The binder covers a mostly helical patch on a sporulation domain-containing protein from Thauera phenylacetica. The patch runs from polar and charged side chains at one end of a helix to alanine and leucine at the other, and continues into a loop. All structures and binding outcomes described here are computed predictions, not measurements.

Target sequence: MQAPPPAVPAQQAPAPVVEASLQPAPAAPPAPPRNERIYLQVGSFENPSEADNLKARLALSGIQASAQRAQLPDGRVVHRVRVGPFAKPEDMNPMRARLSDAGFNASVSRNQ

Starting binder sequence: ESEELKQMKDIYNGLNNIDSEEAKKLAKELKGLMKELKKTGKPSKELLKNFKKLKKKIKKAFDEDEKKKKKAKQ

Predicted starting complex, target first:
């Protein structure tokens, strides 16, 4: 199944930046690790050469990505190109802006 | 493995998917830089300068390949 749909829209402030629920519970004093792994998925391709091309274009922009092979329920194989993981949403926001400036579209994907 | 080498590997893999003489020439140059970096273990200032110049040429090759693919698909 795909990552959780954007069906949890809009409880965030309607800022022009993507705010992936940056309003978590109050920070705990021992700074509990925000260990939720967050990725920015830049593309998904059945053709592995297209994933290689996207990784190369990201690398030319100074952005390190990985390709993750996944088999869909219908038997098709896809190659997901992701940037991350990010430990904190604040770390993700600058990269999302860089991706957009470089002409890439990215979706938030959680480690699931 | 250094971050620069990982970047070079990703670029090299993408270059190998471009069918052009310029892309083949650029891949050879990039592989030379990769061998140098593996041998020294550290990216020298000269290596980084050469890599920066090479990235510009490589980006142009990717841009030209993208234009060709768009024309082929209409």
């Amino acid at each position: 199944m795909q990552a959780p749909p954007p069906a949890v829209p809009a409880q965030q402030a309607p800022a022009p930046v993507v705010e992936a629920s940056l309003q978590p519970a109050p920070a705990a004093p021992p700074a509990p690790p925000r260990n939720e792994r967050i990725y920015l998925q830049v593309g998904s391709f059945e053709n592995p050469s297209e994933a290689d091309n996207l990784k190369a274009r990201l690398a030319l922009s100074g952005i390190q990505a990985s390709a993750q092979r996944a088999q869909l329920p219908d038997g098709r194989v896809v190659h997901r190109v992701r940037v991350g993981p990010f430990a904190k949403p604040e770390d993700m926001n600058p990269m999302r802006a860089r991706l957009s400036d470089a002409g890439f579209n990215a979706s938030v994907s959680r480690n699931q | 493995e250094s971050e620069e080498l990982k970047q070079m590997k990703d670029i090299y893999n993408g270059l190998n998917n471009i069918d052009s003489e310029e892309a083949k020439k650029l891949a050879k140059e990039l592989k030379g830089l990769m061998k140098e970096l593996k041998k020294t273990g550290k990216p020298s200032k000269e290596l980084l300068k050469n890599f920066k110049k090479l990235k510009k040429k490589i980006k142009k090759a990717f841009d030209e390949d993208e234009k060709k693919k768009k024309k082929a698909k209409q």

The binder has 74 residues and faces the target with its first and third helices. Every change is in the binder. Each mutant is made from, and compared with, the baseline, which is the best design up to that point.

## Mutant 1

With K6N, D65Q and K73L, the binder would probably bind the target more tightly. In helix 3, Asp65 only grazes target Asn53, whereas the neutral amide of Gln65 hydrogen-bonds to it. Binder Lys69 also gains a salt bridge to target Glu50, perhaps helped by removal of the nearby negative charge. Position 6 brushes target Gln64 before and after, and position 73 has no lasting contact. No single change can be credited, and all three enter the baseline.

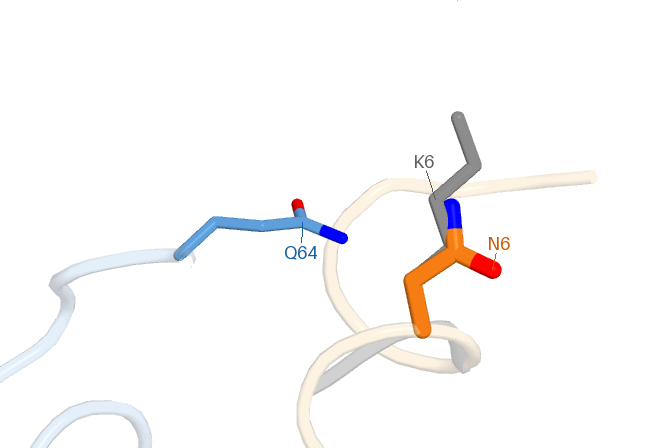
K6N beside target Gln64, with the old binder laid onto the new pose; in the close-ups, old side chains are gray, new ones orange and target residues blue. The close-ups each come from a single predicted structure, whose polar contacts are dashed; a bond that most other predictions lack is treated as absent in the text.

## Mutant 2

The predicted effect of D10E, I11R and Q65A on binding is strongly negative, and the mutant cannot be placed reliably on the target. In the baseline, Asp10 pairs with target Lys55, Ile11 rests on target Ala59 and Leu60, and Gln65 bonds to target Asn53. A long, charged arginine on the nonpolar patch is a likely cause, although lengthening the acid or removing the amide may contribute. The baseline is unchanged.

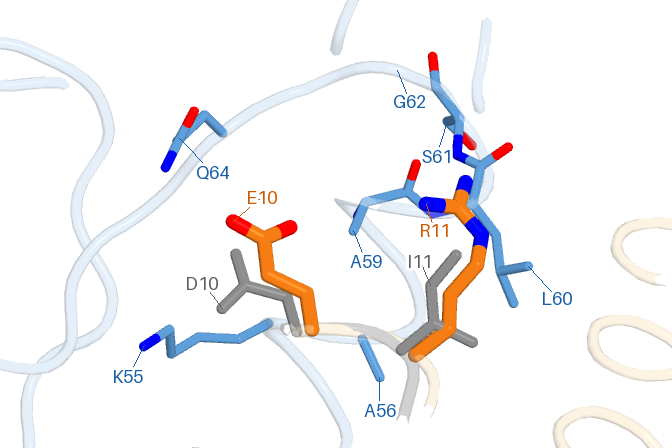
D10E and I11R laid onto the baseline pose, near target Lys55, Ala59, Leu60 and Gln64.

## Mutant 3

After E1I, N17H and K42V, the modelled interface is plausibly less stable, and the changes are dropped. In helix 1, Asn17 lies against target Ser49. His17 keeps that contact and also reaches target Asp52, forming a hydrogen bond. Loop positions 1 and 42 stay clear of the target, so the contacts do not explain the decline.

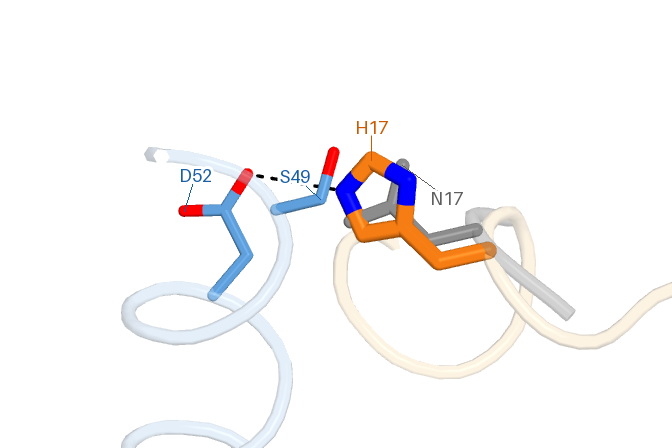
N17H with target Ser49 and Asp52.

## Mutant 4

With K55Y, F62H and E66D, the binder is expected to bind much less tightly, and no dependable pose emerges. All three sites are in helix 3. In the baseline, binder Lys55 leans on target Leu60, Phe62 spreads across target Asn53, Ala56, Arg57 and Leu60, and Glu66 lies along target Arg57 in a salt bridge. A more polar ring may suit the largely nonpolar seat of Phe62 poorly, but the three effects cannot be separated. None of the changes is kept.

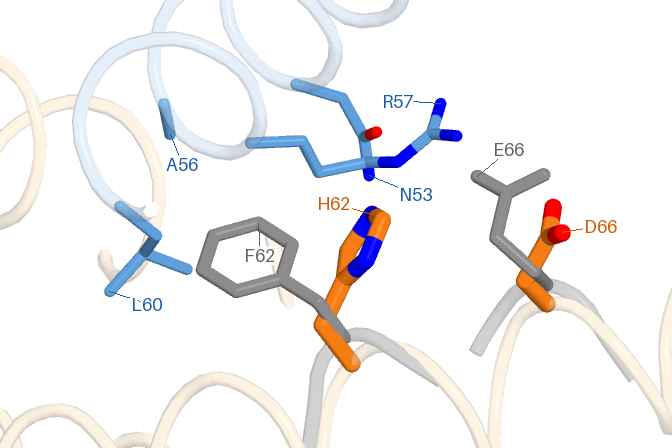
F62H and E66D laid onto the baseline pose, facing target Asn53, Ala56, Arg57 and Leu60.

## Mutant 5

I11V and Q65H leave predicted target engagement comparable to the baseline, which stays in place. Valine, one carbon shorter than isoleucine, loses target Ala59 but still meets target Leu60. His65 gives up the hydrogen bond to target Asn53 and only skims that residue. A branched hydrophobic side chain reaching Leu60 appears sufficient at position 11, and the bond from position 65 appears dispensable.

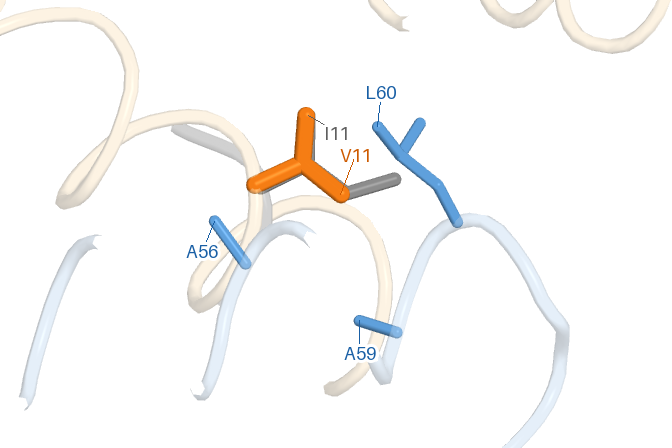
I11V opposite target Ala56, Ala59 and Leu60.

## Mutant 6

With E1Q and F62I, the modelled complex seems just as tightly bound, and neither change is adopted. Of the target residues that Phe62 covers, the smaller Ile62 retains only Arg57. The hydrogen bond to target Asn53 passes from binder Gln65 to Glu66, and position 1 remains out of contact. Position 62 therefore seems able to do without a ring when the replacement is hydrophobic.

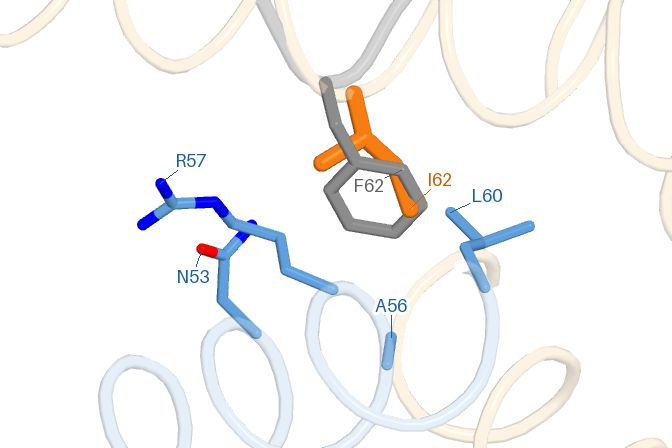
F62I with target Asn53, Ala56, Arg57 and Leu60.

## Mutant 7

If N6S, E21K and K38M were made, predicted binding would probably be unaffected. Ser6, like Asn6, is small and polar and just brushes target Gln64. Positions 21 and 38 lie in helix 2 and make no persistent target contact, which may explain why even a charge reversal is tolerated. The baseline is retained.

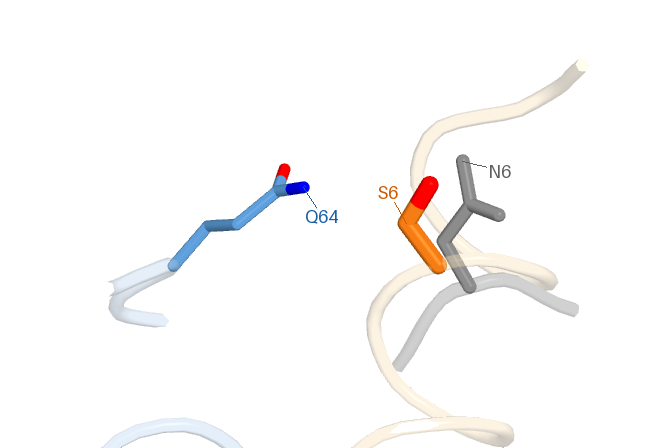
N6S next to target Gln64.

## Mutant 8

The computed effect of K42R, K55I and E66D on binding is neutral, so the baseline stands. Binder Ile55 meets target Leu60 as the lysine does, suggesting that this contact relies on hydrocarbon more than charge. The shorter Asp66 no longer lies along target Arg57 but preserves the salt bridge. Binder Lys59 settles against target Leu60, Gln65 loses its hydrogen bond, and position 42 stays out of contact. Its tolerance here makes E66D an unlikely sole cause of the result in mutant 4.

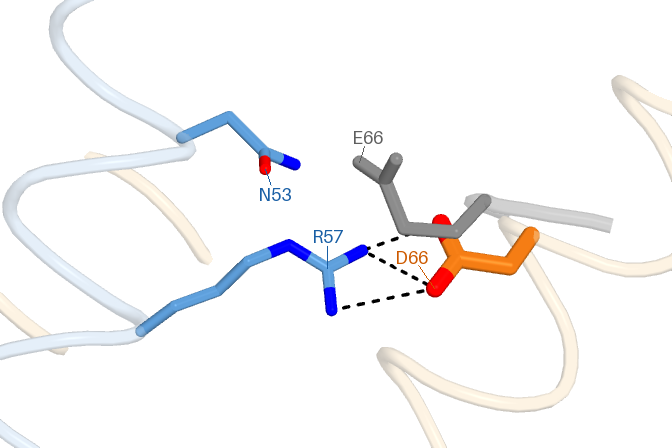
E66D near target Asn53 and Arg57.

## Mutant 9

After N16K and L73K, the predicted interface is plausibly as stable as before, and the changes are not carried forward. Neither position 16 in helix 1 nor position 73 at the end of helix 3 holds a target contact with either side chain. Since L73K restores the starting residue, Leu73 probably contributes little to the gain in mutant 1.

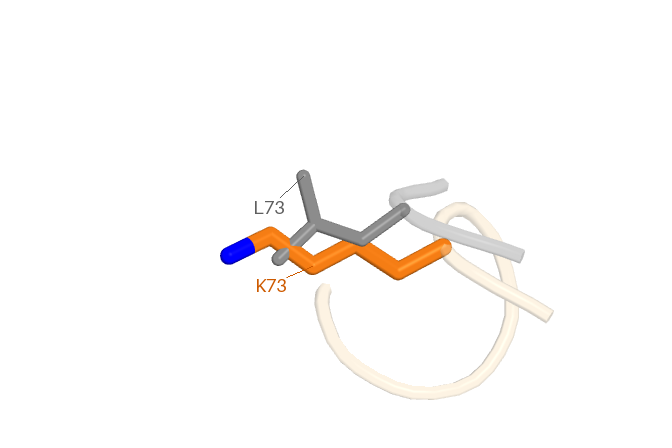
L73K, with no target residue close enough to be drawn.

## Mutant 10

With E3V and A61V, the binder is expected to bind more tightly, and this mutant becomes the baseline. Neither position 3 in helix 1 nor position 61 in helix 3 makes a sustained target contact, before or after. Elsewhere, binder Asn17 gains a hydrogen bond to target Asp52, while Gln65 loses its bond to target Asn53. The valines may subtly alter how the helices sit, but the contacts offer no direct explanation.

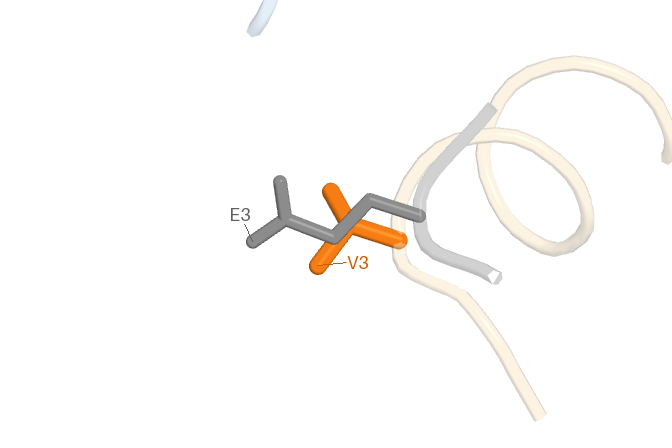
E3V, with no target residue within drawing range.

## Mutant 11

With Q7A and S20T, modelled target engagement is similar to that of the baseline, which is kept. In helix 1, Gln7 rests on target Ala59 and hydrogen-bonds to its backbone. Ala7 cannot form this side-chain bond and only grazes the residue, while loop position 20 remains off the interface. The bond thus appears to add little, or the strong helix preference of alanine offsets its loss.

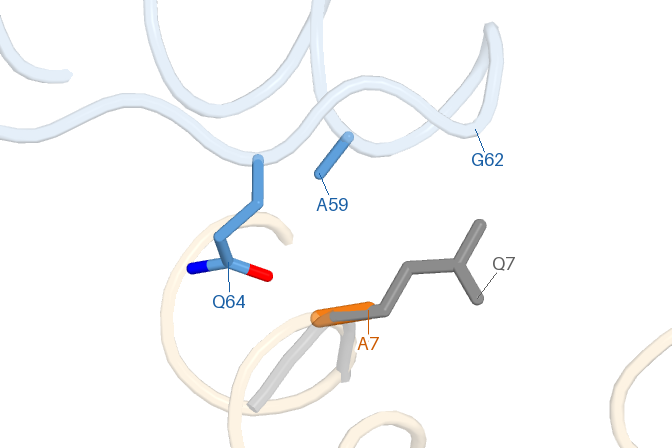
Q7A near target Ala59, Gly62 and Gln64.

## Mutant 12

With N6T, K55R and K69M, the predicted complex seems more loosely bound, and the changes are discarded. Thr6 still skims target Gln64, and binder Arg55 still meets target Leu60. Uncharged Met69, however, cannot keep the salt bridge to target Glu50, and binder Glu66 no longer lies against target Arg57. Losing that salt bridge is the most evident explanation, though K69M is not tested alone.

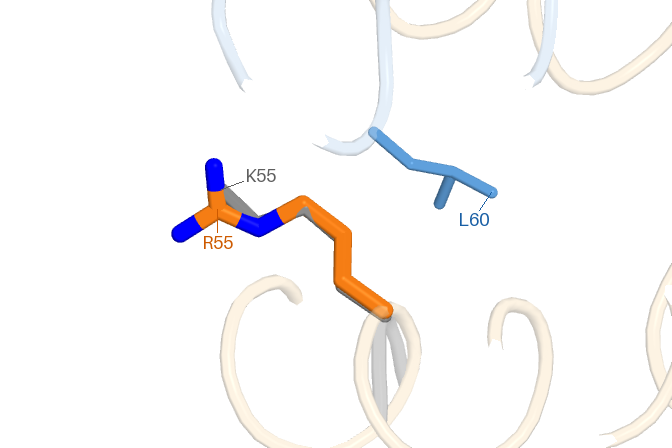
K55R against target Leu60.

## Mutant 13

If G14R and K55A were made, predicted binding would probably be severely compromised, and the mutant finds no convincing position on the target. Gly14 in helix 1 lightly touches target Asp52 and Ala56, and having no side chain may let the helices approach closely. Arginine would likely crowd this space, while binder Ala55 may be too short to reach target Leu60. The baseline is unchanged.

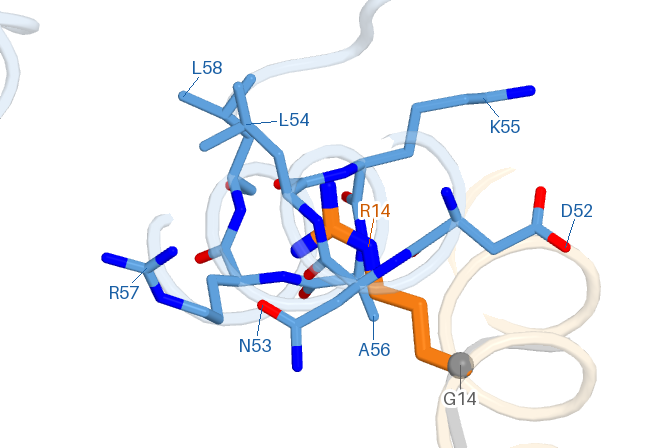
G14R laid onto the baseline pose, beside target residues Asp52 to Leu58.

## Mutant 14

The effect of I11A and G14V on modelled binding is strongly negative, again without a reliable pose. Alanine removes most of the side chain with which Ile11 covers target Ala59 and Leu60. Valine adds branched bulk where Gly14 approaches target Asp52 and Ala56. Both mutants that replace Gly14 fare poorly, consistent with a tight fit, but each also alters a contact with target Leu60. Neither change is kept.

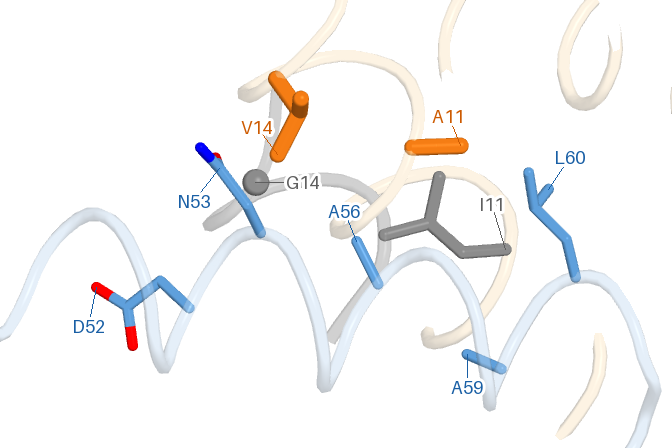
I11A and G14V facing target Asp52, Asn53, Ala56, Ala59 and Leu60.

## Mutant 15

After N6V, K59Q and F62Y, the computed interface is plausibly far less stable, and the baseline remains. Val6 sits more fully against target Gln64 than Asn6 does, and binder Gln59 grazes target Leu60 as Lys59 does. Tyr62 covers the same target residues as Phe62, so the contacts do not account for the drop. One possibility is that its hydroxyl is unwelcome there, which would agree with the results for polar histidine and nonpolar isoleucine.

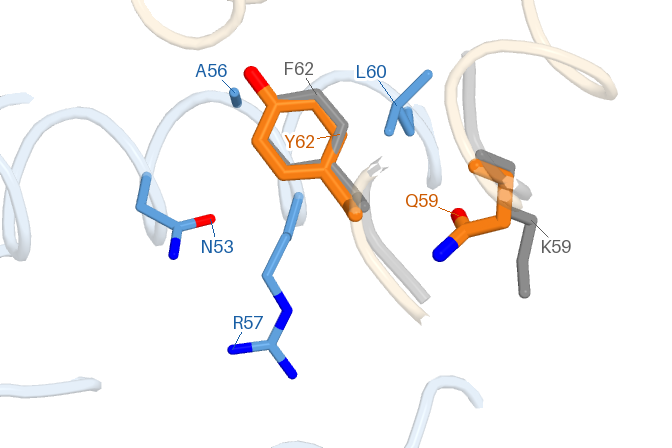
F62Y and K59Q with target Asn53, Ala56, Arg57 and Leu60.

## Mutant 16

With I11L and E66R, the binder is expected to bind far less tightly, and both changes are dropped. Leu11 keeps target Ala59 and Leu60 and adds Ala56. Arg66 still lies along target Arg57, but two neighbouring positive charges now replace the salt bridge. Binder Phe62 loses target Asn53 and Arg57, Asn17 switches its hydrogen bond from target Asp52 to Asn53, and binder Lys59 moves onto target Leu60. Repulsion is the likeliest cause, although leucine may also shift the fit.

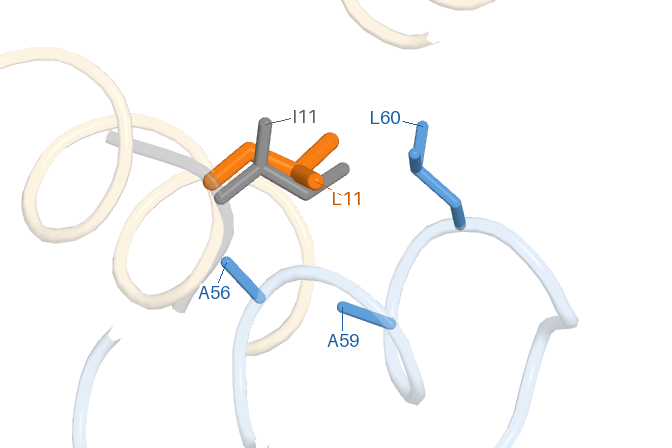
I11L opposite target Ala56, Ala59 and Leu60.

## Final design and interface preferences

The best design is mutant 10, which carries E3V, K6N, A61V, D65Q and K73L. It is predicted to bind far better than the starting binder, with a confidently modelled interface.

Final binder sequence: ESVELNQMKDIYNGLNNIDSEEAKKLAKELKGLMKELKKTGKPSKELLKNFKKLKKKIKKVFDEQEKKKKKALQ

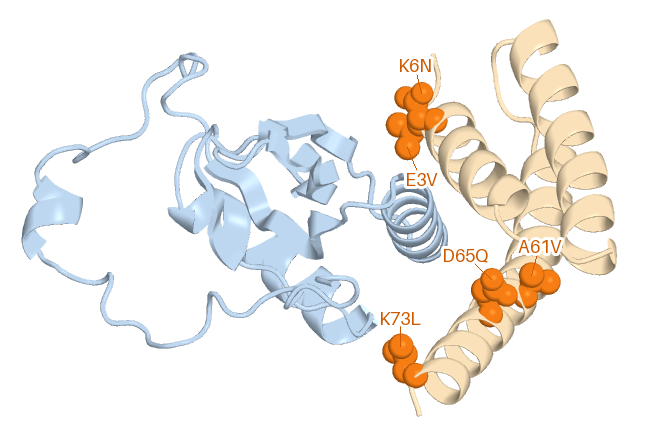
The final complex, with the target in pale blue, the binder in pale orange and side chains that differ from the start as orange spheres.

The predictions favor a nonpolar cluster around target Ala56, Ala59 and Leu60, supplied by binder Ile11, Ile58, Phe62 and the hydrocarbon stem of binder Lys55. Valine is tolerated at position 11, and isoleucine at positions 55 and 62. Ile58 is never varied. Glycine is the safest choice at position 14, where the binder passes close to the target helix.

Around this cluster, the predictions favor complementary charges: binder Asp10 for target Lys55, glutamate or aspartate at position 66 for target Arg57, and binder Lys69 for target Glu50. Binder Asn17 adds contact with target Ser49 and Asp52, whereas the hydrogen bonds from positions 7 and 65 seem optional.

The features to avoid, each inferred from mutants with several changes, are a charged or very small residue at position 11, bulk at 14, a polar ring at 62, a positive charge at 66 and loss of the positive charge at 69.